# A nanobody against a colicin D immunity protein domain

The target was the colicin D immunity protein domain-containing protein of *Antrihabitans stalactiti*.

Target sequence: MHDIRGAELKRGDRGGGLLPMIGRFVTGTSTAQEFELEYLIAFKNDVDRWPESQFALLDSLFADVDDYVADPALRAEVGGLDDDQLRDRARAVYESVGHNI

Starting nanobody, numbered sequentially rather than by an antibody scheme: QVQLQESGGGLVQAGGSLRLSCAASGHTSSIRVMGWFRQAPGKEREFVGAINWDTGFTSYADSVKDRFTISRDNAKNTVYLEMNNLKPEDTAVYYCAALVKLGPGSSGSGRYFYWGQGTQVTVSS

This is the structural model for those sequences.
């Protein structure tokens, strides 16, 4: 089912879009490196249209993904999120978009 | 700005192989992800695969998994799409795209893919 809130959101609640992708990462089905590539591409490439409040959450997650650094040696040099921090950010967004009233 | 030029397209028989190249020039130090997309006549553009510029990690669409391989040559600022076991449904214009690394606090809504002009791949039986 594509609905996030029960009421039909015309384009922001498609089942093949961002929300299932985030869910797979949150539940551990995909790795952080897989999620990084998938999310950066999907968010930028003609993804679902969202209500403004939900878009802001998805946009903030894009910024977190952009701040993610998979390589520990590089992360020690430039900072950034590690796998667990990114998953925590994704979980917060996933839950908020799913419960946003 | 980043400029992308695809090459290597052409006509190939089903079951055959073809290797596409995408050469990047300009502000290439800012590239974060290189991707491949394709668009068949009358269809929406679809994702094929992508590579993380720094780590070399790749991800692919299910329809091409195990047949297509993306690799990079960072010295030449070039990524490749090696296509094996080609099928008529792979016929499309193939586009290379680059996503540029964002600065701290940047919104995703203002980020750009830079796109190449495309190269035609035609798979005949």
């Amino acid at each position: 089912m594509h609905d996030i809130r029960g009421a039909e959101l015309k384009r922001g609640d498609r089942g093949g879009g961002l929300l299932p992708m985030i869910g797979r990462f949150v539940t551990g089905t995909s790795t952080a490196q897989e999620f990084e590539l998938e999310y950066l591409i999907a968010f930028k490439n003609d993804v679902d249209r969202w209500p403004e409040s939900q878009f802001a959450l998805l946009d903030s997650l894009f910024a977190d993904v952009d701040d993610y650094v998979a390589d520990p040696a590089l992360r020690a040099e430039v900072g950034g999120l590690d796998d667990d921090q990114l998953r925590d950010r994704a979980r917060a967004v996933y839950e908020s978009v799913g419960h946003n009233i | 700005q980043v400029q992308l030029q695809e090459s290597g397209g052409g006509l190939v028989q089903a079951g055959g192989s073809l290797r596409l190249s995408c050469a990047a020039s300009g502000h290439t130090s800012s590239i974060r992800v290189m991707g491949w997309f394709r668009q068949a006549p009358g269809k929406e553009r679809e994702f094929v695969g992508a590579i993380n510029w720094d780590t070399g990690f790749t991800s692919y669409a299910d329809s091409v998994k195990d047949r297509f391989t993306i690799s990079r040559d960072n010295a030449k600022n070039t990524v490749y799409l090696e296509m094996n076991n080609l099928k008529p449904e792979d016929t499309a214009v193939y586009y290379c795209a680059a996503l540029v690394k964002l600065g701290p606090g940047s919104s995703g809504s203002g980020r750009y893919f830079y796109w190449g002009q495309g190269t035609q791949v035609t798979v005949s039986s």

All structures and outcomes below came from computational prediction, and none was measured in an experiment.

## The binding loops

The first design combined Arg32Tyr in the nanobody's CDR1 with Ser107Arg in CDR3 and gave a predicted loss of binding. Neither it nor the starting nanobody settled into a reliable position on the target, so no contact could explain the difference. The start remained the running best.

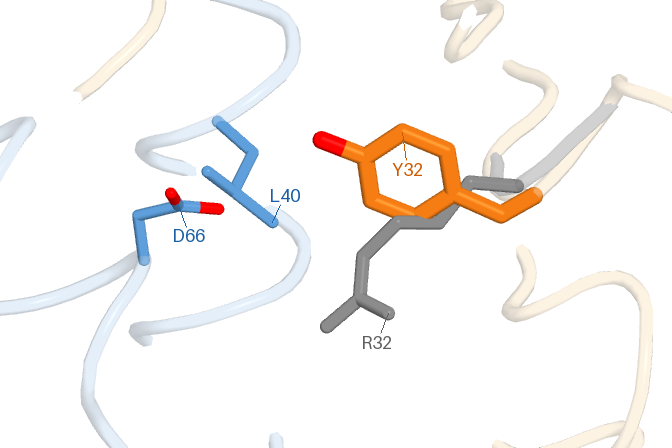
Arg32Tyr with target Leu40 and Asp66, the old binder overlaid on the new pose; in close-ups the old side chain is gray, the new one orange and target residues blue. The close-ups each come from a single predicted structure, whose polar contacts are dashed; a bond that most other predictions lack is treated as absent in the text.

Arg32Tyr, this time with Leu102Tyr and Ser107Pro in CDR3, was predicted to weaken binding. Placement was again uncertain, and the loss could not be traced to any one mutation.

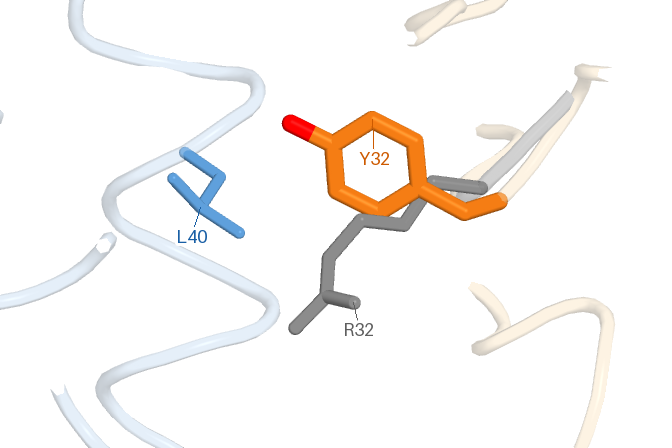
Arg32Tyr with target Leu40, the old binder overlaid on the new pose.

Leu99Asp, alone in CDR3, produced a predicted loss. It exchanged a hydrophobic side chain for a charged one that is costly to bury, although without a dependable pose that explanation was conjecture.

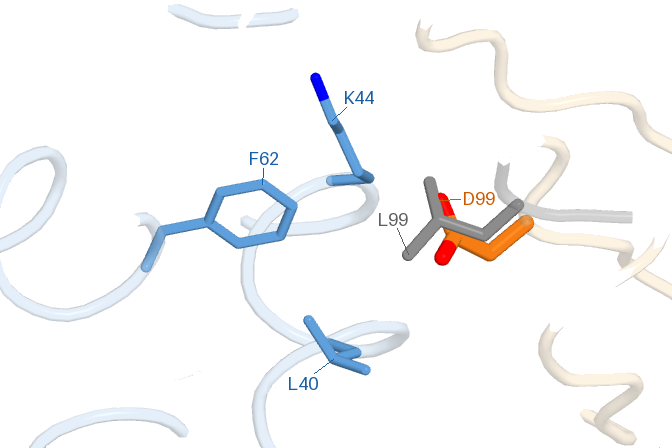
Leu99Asp with target Leu40, Lys44 and Phe62.

Pairing Arg32Ser with Ser59Asp in CDR2 was predicted to weaken binding. The pair removed a positive charge and added a negative one, but the model offered no trustworthy contacts to interpret.

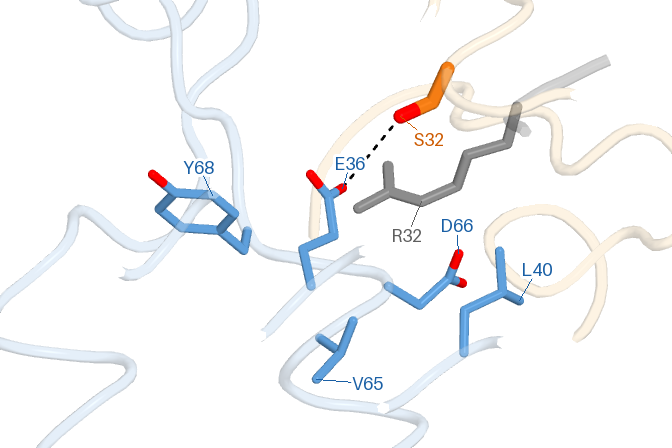
Arg32Ser with target Glu36, Leu40, Val65, Asp66 and Tyr68.

Gly108Trp brought a predicted loss as well. Tryptophan would add bulk and restrict the CDR3 backbone, but the binding arrangement was still unresolved, and the start stayed the running best.

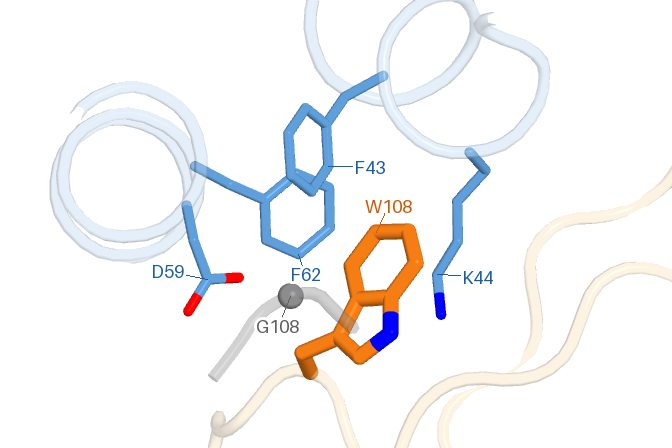
Gly108Trp with target Phe43, Lys44, Asp59 and Phe62.

Val33Leu in CDR1 and Arg111Ser in CDR3 together gave a large predicted gain. The nanobody now had a well-defined pose. Its Leu33 rested against Leu37, Leu40 and Ile41, a hydrophobic patch on a target helix, while its Ser111 touched target Phe62 and made a backbone hydrogen bond to target Lys44. Leucine may have reached the patch better than valine, and removing arginine may have relieved repulsion from Lys44, but the two effects were not separated. Both mutations were carried forward.

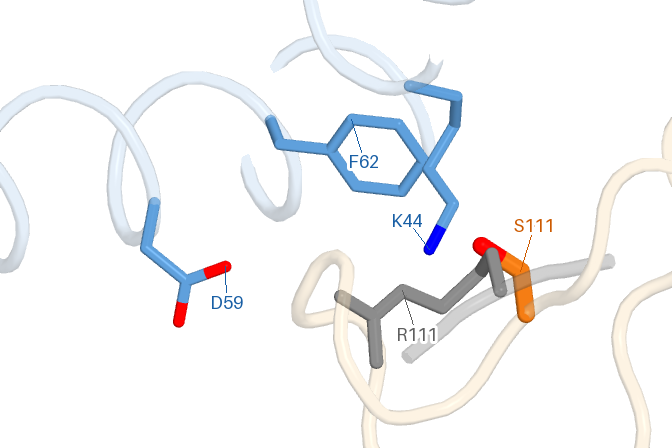
Arg111Ser with target Lys44, Asp59 and Phe62.

## CDR3 position 106

Ser106Val left predicted binding essentially unchanged. Like the serine, valine only grazed target Phe62, Ala63 and Asp66, so the added hydrophobic surface probably had little to bury against. Nanobody Arg32 also lost its packing on target Glu36. The mutation was not kept.

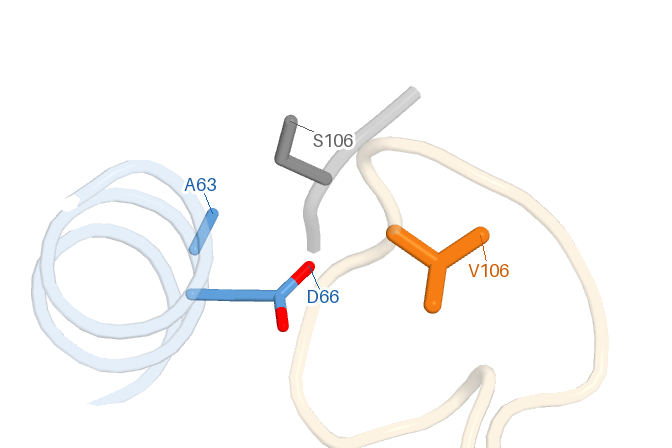
Ser106Val with target Ala63 and Asp66.

Ser106Glu was likewise neutral in the prediction and was set aside. The glutamate made no persistent contact with the target. Tolerance of both a nonpolar and a charged residue suggested that this position lay at the rim of the interface.

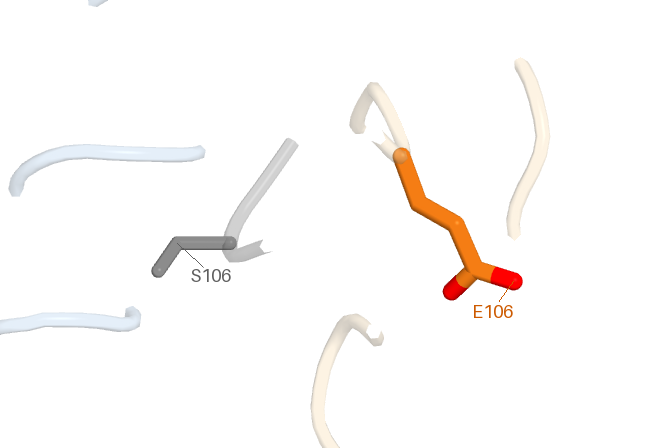
Ser106Glu, the old binder overlaid on the new pose, with no target residue near enough to draw.

## CDR2, CDR3 and the target helices

Asn52Leu in CDR2 was predicted to strengthen binding. Asparagine had hydrogen-bonded to target Glu36 and lain against target Leu37; leucine gave up the bond and packed against both. Nanobody Ser59 also came against Leu37, while nanobody Leu33 lost that contact and Lys101 stopped packing on target Asp66. Covering the hydrophobic patch and the carbon stem of Glu36 was apparently worth more than the hydrogen bond. This design became the running best.

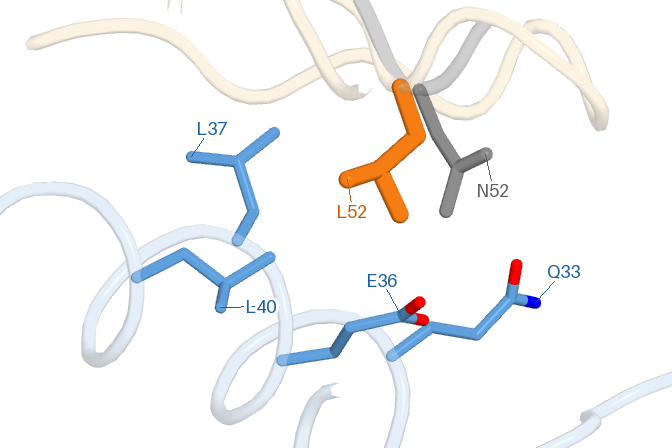
Asn52Leu with target Gln33, Glu36, Leu37 and Leu40.

With Leu52Glu and Leu99Ala came a large predicted loss, and the pose was no longer reliable. Leu52 had covered target Glu36 and Leu37, and Leu99 had covered target Leu40 and Lys44. Glutamate would put a negative charge beside Glu36, while alanine would leave a gap over Leu40. Either could have been responsible.

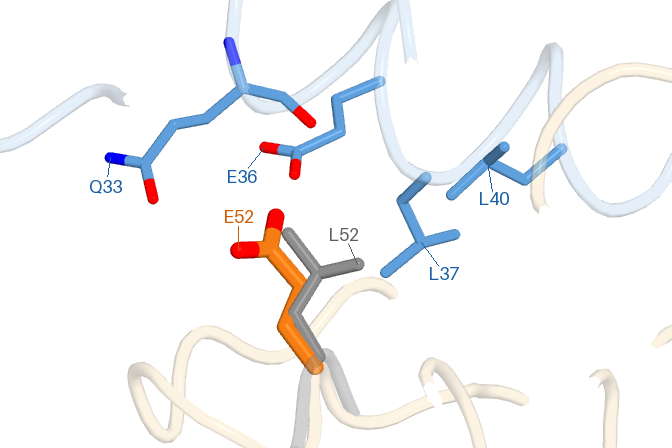
Leu52Glu with target Gln33, Glu36, Leu37 and Leu40, the variant overlaid on the earlier pose.

Phe113Leu in CDR3 was predicted to weaken binding. Both side chains lay against target Ile41 and Lys44, and the nanobody's framework Phe37 even gained contact with Ile41, so the contacts alone did not explain the loss. The broader aromatic ring may simply have fitted better, and it was retained.

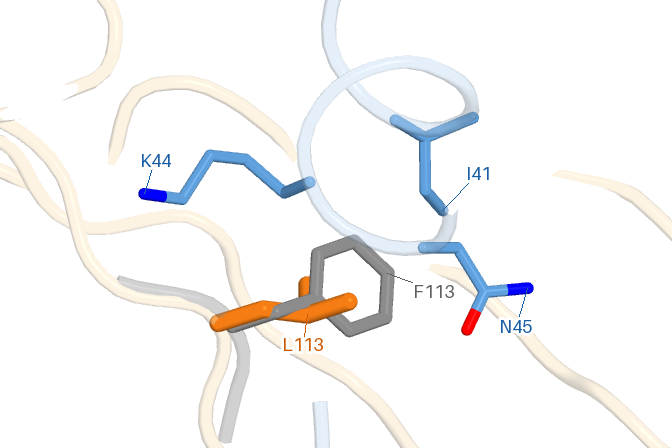
Phe113Leu with target Ile41, Lys44 and Asn45.

The combination of Leu52Ile, Ser106Pro and Ser111Tyr yielded a predicted gain. Ile52 kept leucine's contacts with target Glu36 and Leu37, and Pro106 only brushed target Ala63, against which serine had packed. Tyr111 preserved the backbone bond to target Lys44, packed against Lys44, Phe62 and Asp66, and added a hydrogen bond to Asp66. Nanobody Lys101 lost its salt bridge to that aspartate. The tyrosine, with its ring and hydroxyl, was a plausible source of the gain, but it was not tested alone. All three mutations entered the running best.

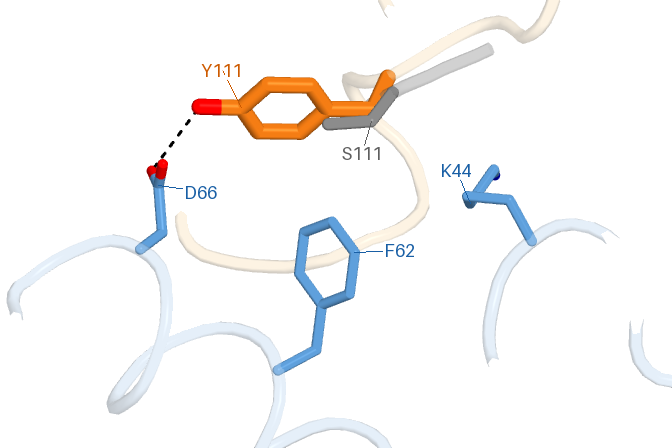
Ser111Tyr with target Lys44, Phe62 and Asp66.

## The surface around target Leu37 and Ile41

Thr58Val in CDR2 made no appreciable difference to predicted binding and was not adopted. Threonine had scarcely reached target Leu37, and the similarly shaped valine had no lasting contact, as expected of a side chain contributing little to the interface.

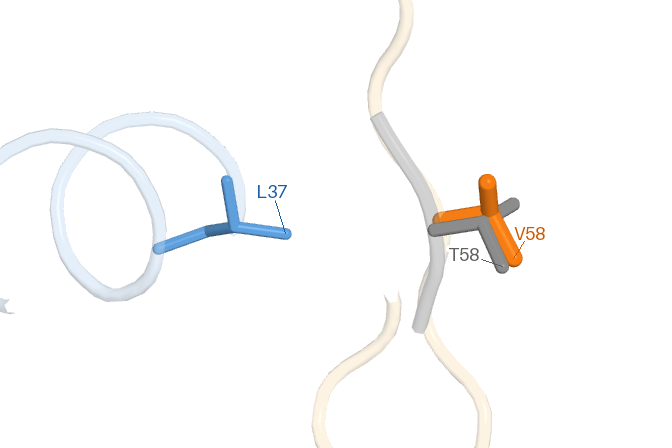
Thr58Val with target Leu37.

Leu33Ser resulted in a predicted loss. Leucine had packed on target Leu40 and Ile41, whereas serine only skimmed Ile41. In the nanobody framework, Phe37 gained contact with Ile41 and Phe47 lost it. This single mutation supported a role for Leu33, since a short polar side chain would cover the hydrophobic patch poorly.

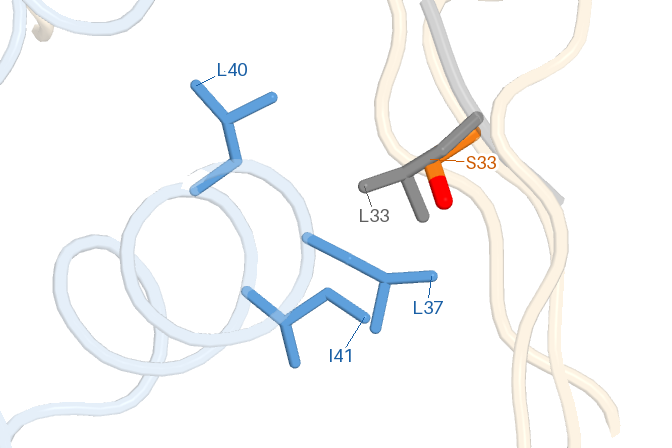
Leu33Ser with target Leu37, Leu40 and Ile41.

A design carrying Phe57Ala, Ser59Leu and Gly108His was predicted to weaken binding. Phe57 had spread across target Gln33, Glu34 and Leu37, but alanine made only glancing contact with Gln33 and Leu37. Leu59 extended serine's contact with Leu37 to target Glu34 and Glu38. His108 kept glycine's backbone bonds to target Lys44 and Asp59, added another bond to Asp59, and packed against target Phe43, Phe55, Asp59 and Phe62. Nanobody Leu33 replaced Ala50 against Leu37. The new contacts may have failed to repay the missing CDR2 ring, or carried costs of their own.

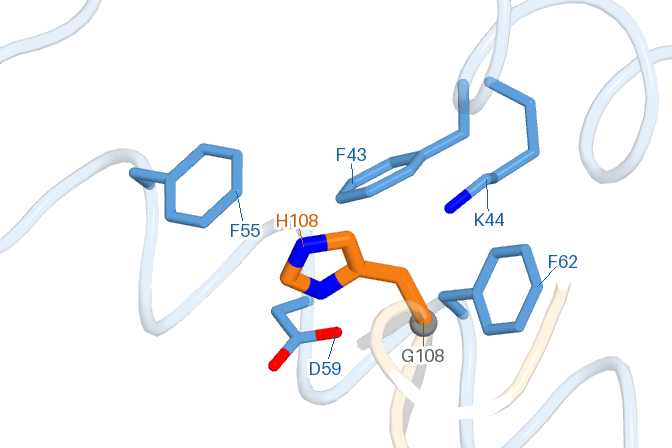
Gly108His with target Phe43, Lys44, Phe55, Asp59 and Phe62.

## The aromatic and CDR1 contacts

Phe57Thr, Thr58Phe and Tyr111Trp together caused a large predicted loss. Thr57 retained only a faint contact with target Gln33, and Phe58 found no stable partner. Trp111 kept tyrosine's packing and backbone bond but lost the hydrogen bond to target Asp66. New framework contacts, from Phe37 to target Ile41 and from Arg45 to target Leu9, did not compensate. Both the missing ring at 57 and the missing hydroxyl at 111 probably counted against the design.

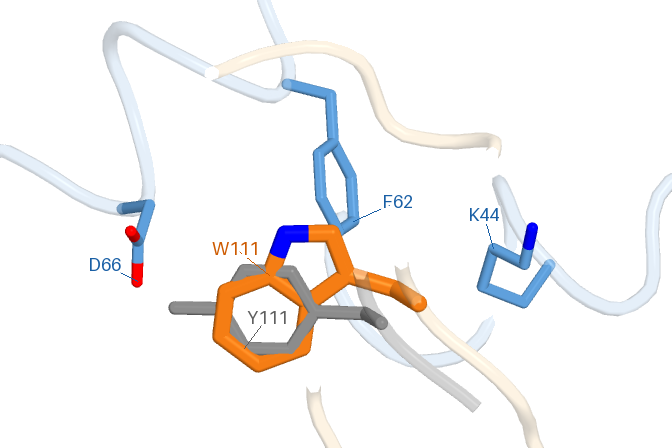
Tyr111Trp with target Lys44, Phe62 and Asp66.

Introducing Leu33Tyr, Phe57Met and Leu99Phe was predicted to weaken binding greatly. Tyr33 added target Leu37 to leucine's contacts, and Phe99 added target Phe62, but Met57 held only target Gln33 and the whole pose shifted. The two larger rings may have crowded the interface, although the lost packing at 57 was another possible cause.

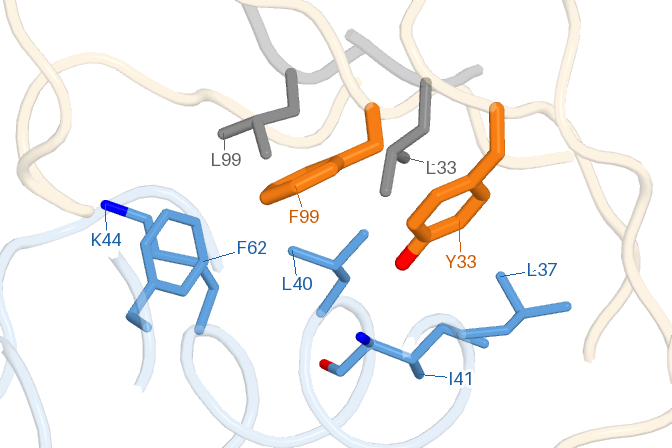
Leu33Tyr and Leu99Phe with target Leu37, Leu40, Ile41, Lys44 and Phe62.

For Arg32Gln with Leu33Ala, the predicted loss was large. Arg32 had formed salt bridges to target Glu36 and Asp66 and lain against Leu40; neutral glutamine held none of these contacts. Ala33 hardly reached target Leu37 and Ile41, and nanobody Tyr111 lost its packing on Asp66. The nanobody gained a Lys101 salt bridge to Asp66 and a Phe37 contact with Ile41, but these apparently could not replace the combined charge pairing and hydrophobic cover of CDR1.

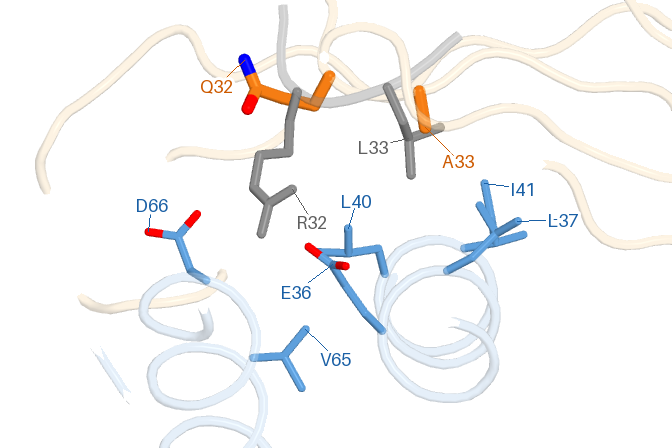
Arg32Gln and Leu33Ala with target Glu36, Leu37, Leu40, Ile41, Val65 and Asp66.

## The whole interface

The best design overall carried Val33Leu, Asn52Ile, Ser106Pro and Arg111Tyr relative to the start. It showed a large predicted gain in binding and a confidently modelled interface.

Final sequence: QVQLQESGGGLVQAGGSLRLSCAASGHTSSIRLMGWFRQAPGKEREFVGAIIWDTGFTSYADSVKDRFTISRDNAKNTVYLEMNNLKPEDTAVYYCAALVKLGPGPSGSGYYFYWGQGTQVTVSS

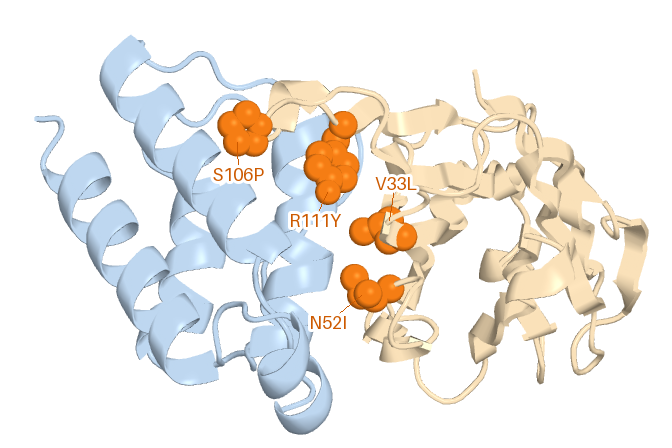
The final complex, with the target pale blue, the binder pale orange and side chains differing from the start as orange spheres.

The predictions favored close hydrophobic cover of target Leu37, Leu40 and Ile41. On the nanobody, this meant leucine at 33 and 99, leucine or isoleucine at 52, and phenylalanine at 57 and 113, supported by Phe47, Ala50 and Ser59. Single mutations backed the choices at 33, 52 and 113 most directly. Every design that replaced Phe57 fared worse, though each carried other changes.

Around this patch, the favored design paired polar groups with the target's charges. Nanobody Arg32 bridged target Glu36 and Asp66, while Tyr111 packed on target Lys44 and Phe62 and bonded to Asp66. The binder's backbone at 108 and 111 bonded to Lys44, and its Ser107 and Gly108 bonded to target Asp59. Nanobody positions 58 and 106 appeared tolerant, and one like-charge approach remained, between framework Glu44 and target Glu8.

The predictions disfavored designs with small side chains at 33, acidic ones at 52 or 99, bulky rings at both 33 and 99, or no positive charge at 32. Added contacts were no guarantee of a predicted gain, particularly when existing packing was given up elsewhere.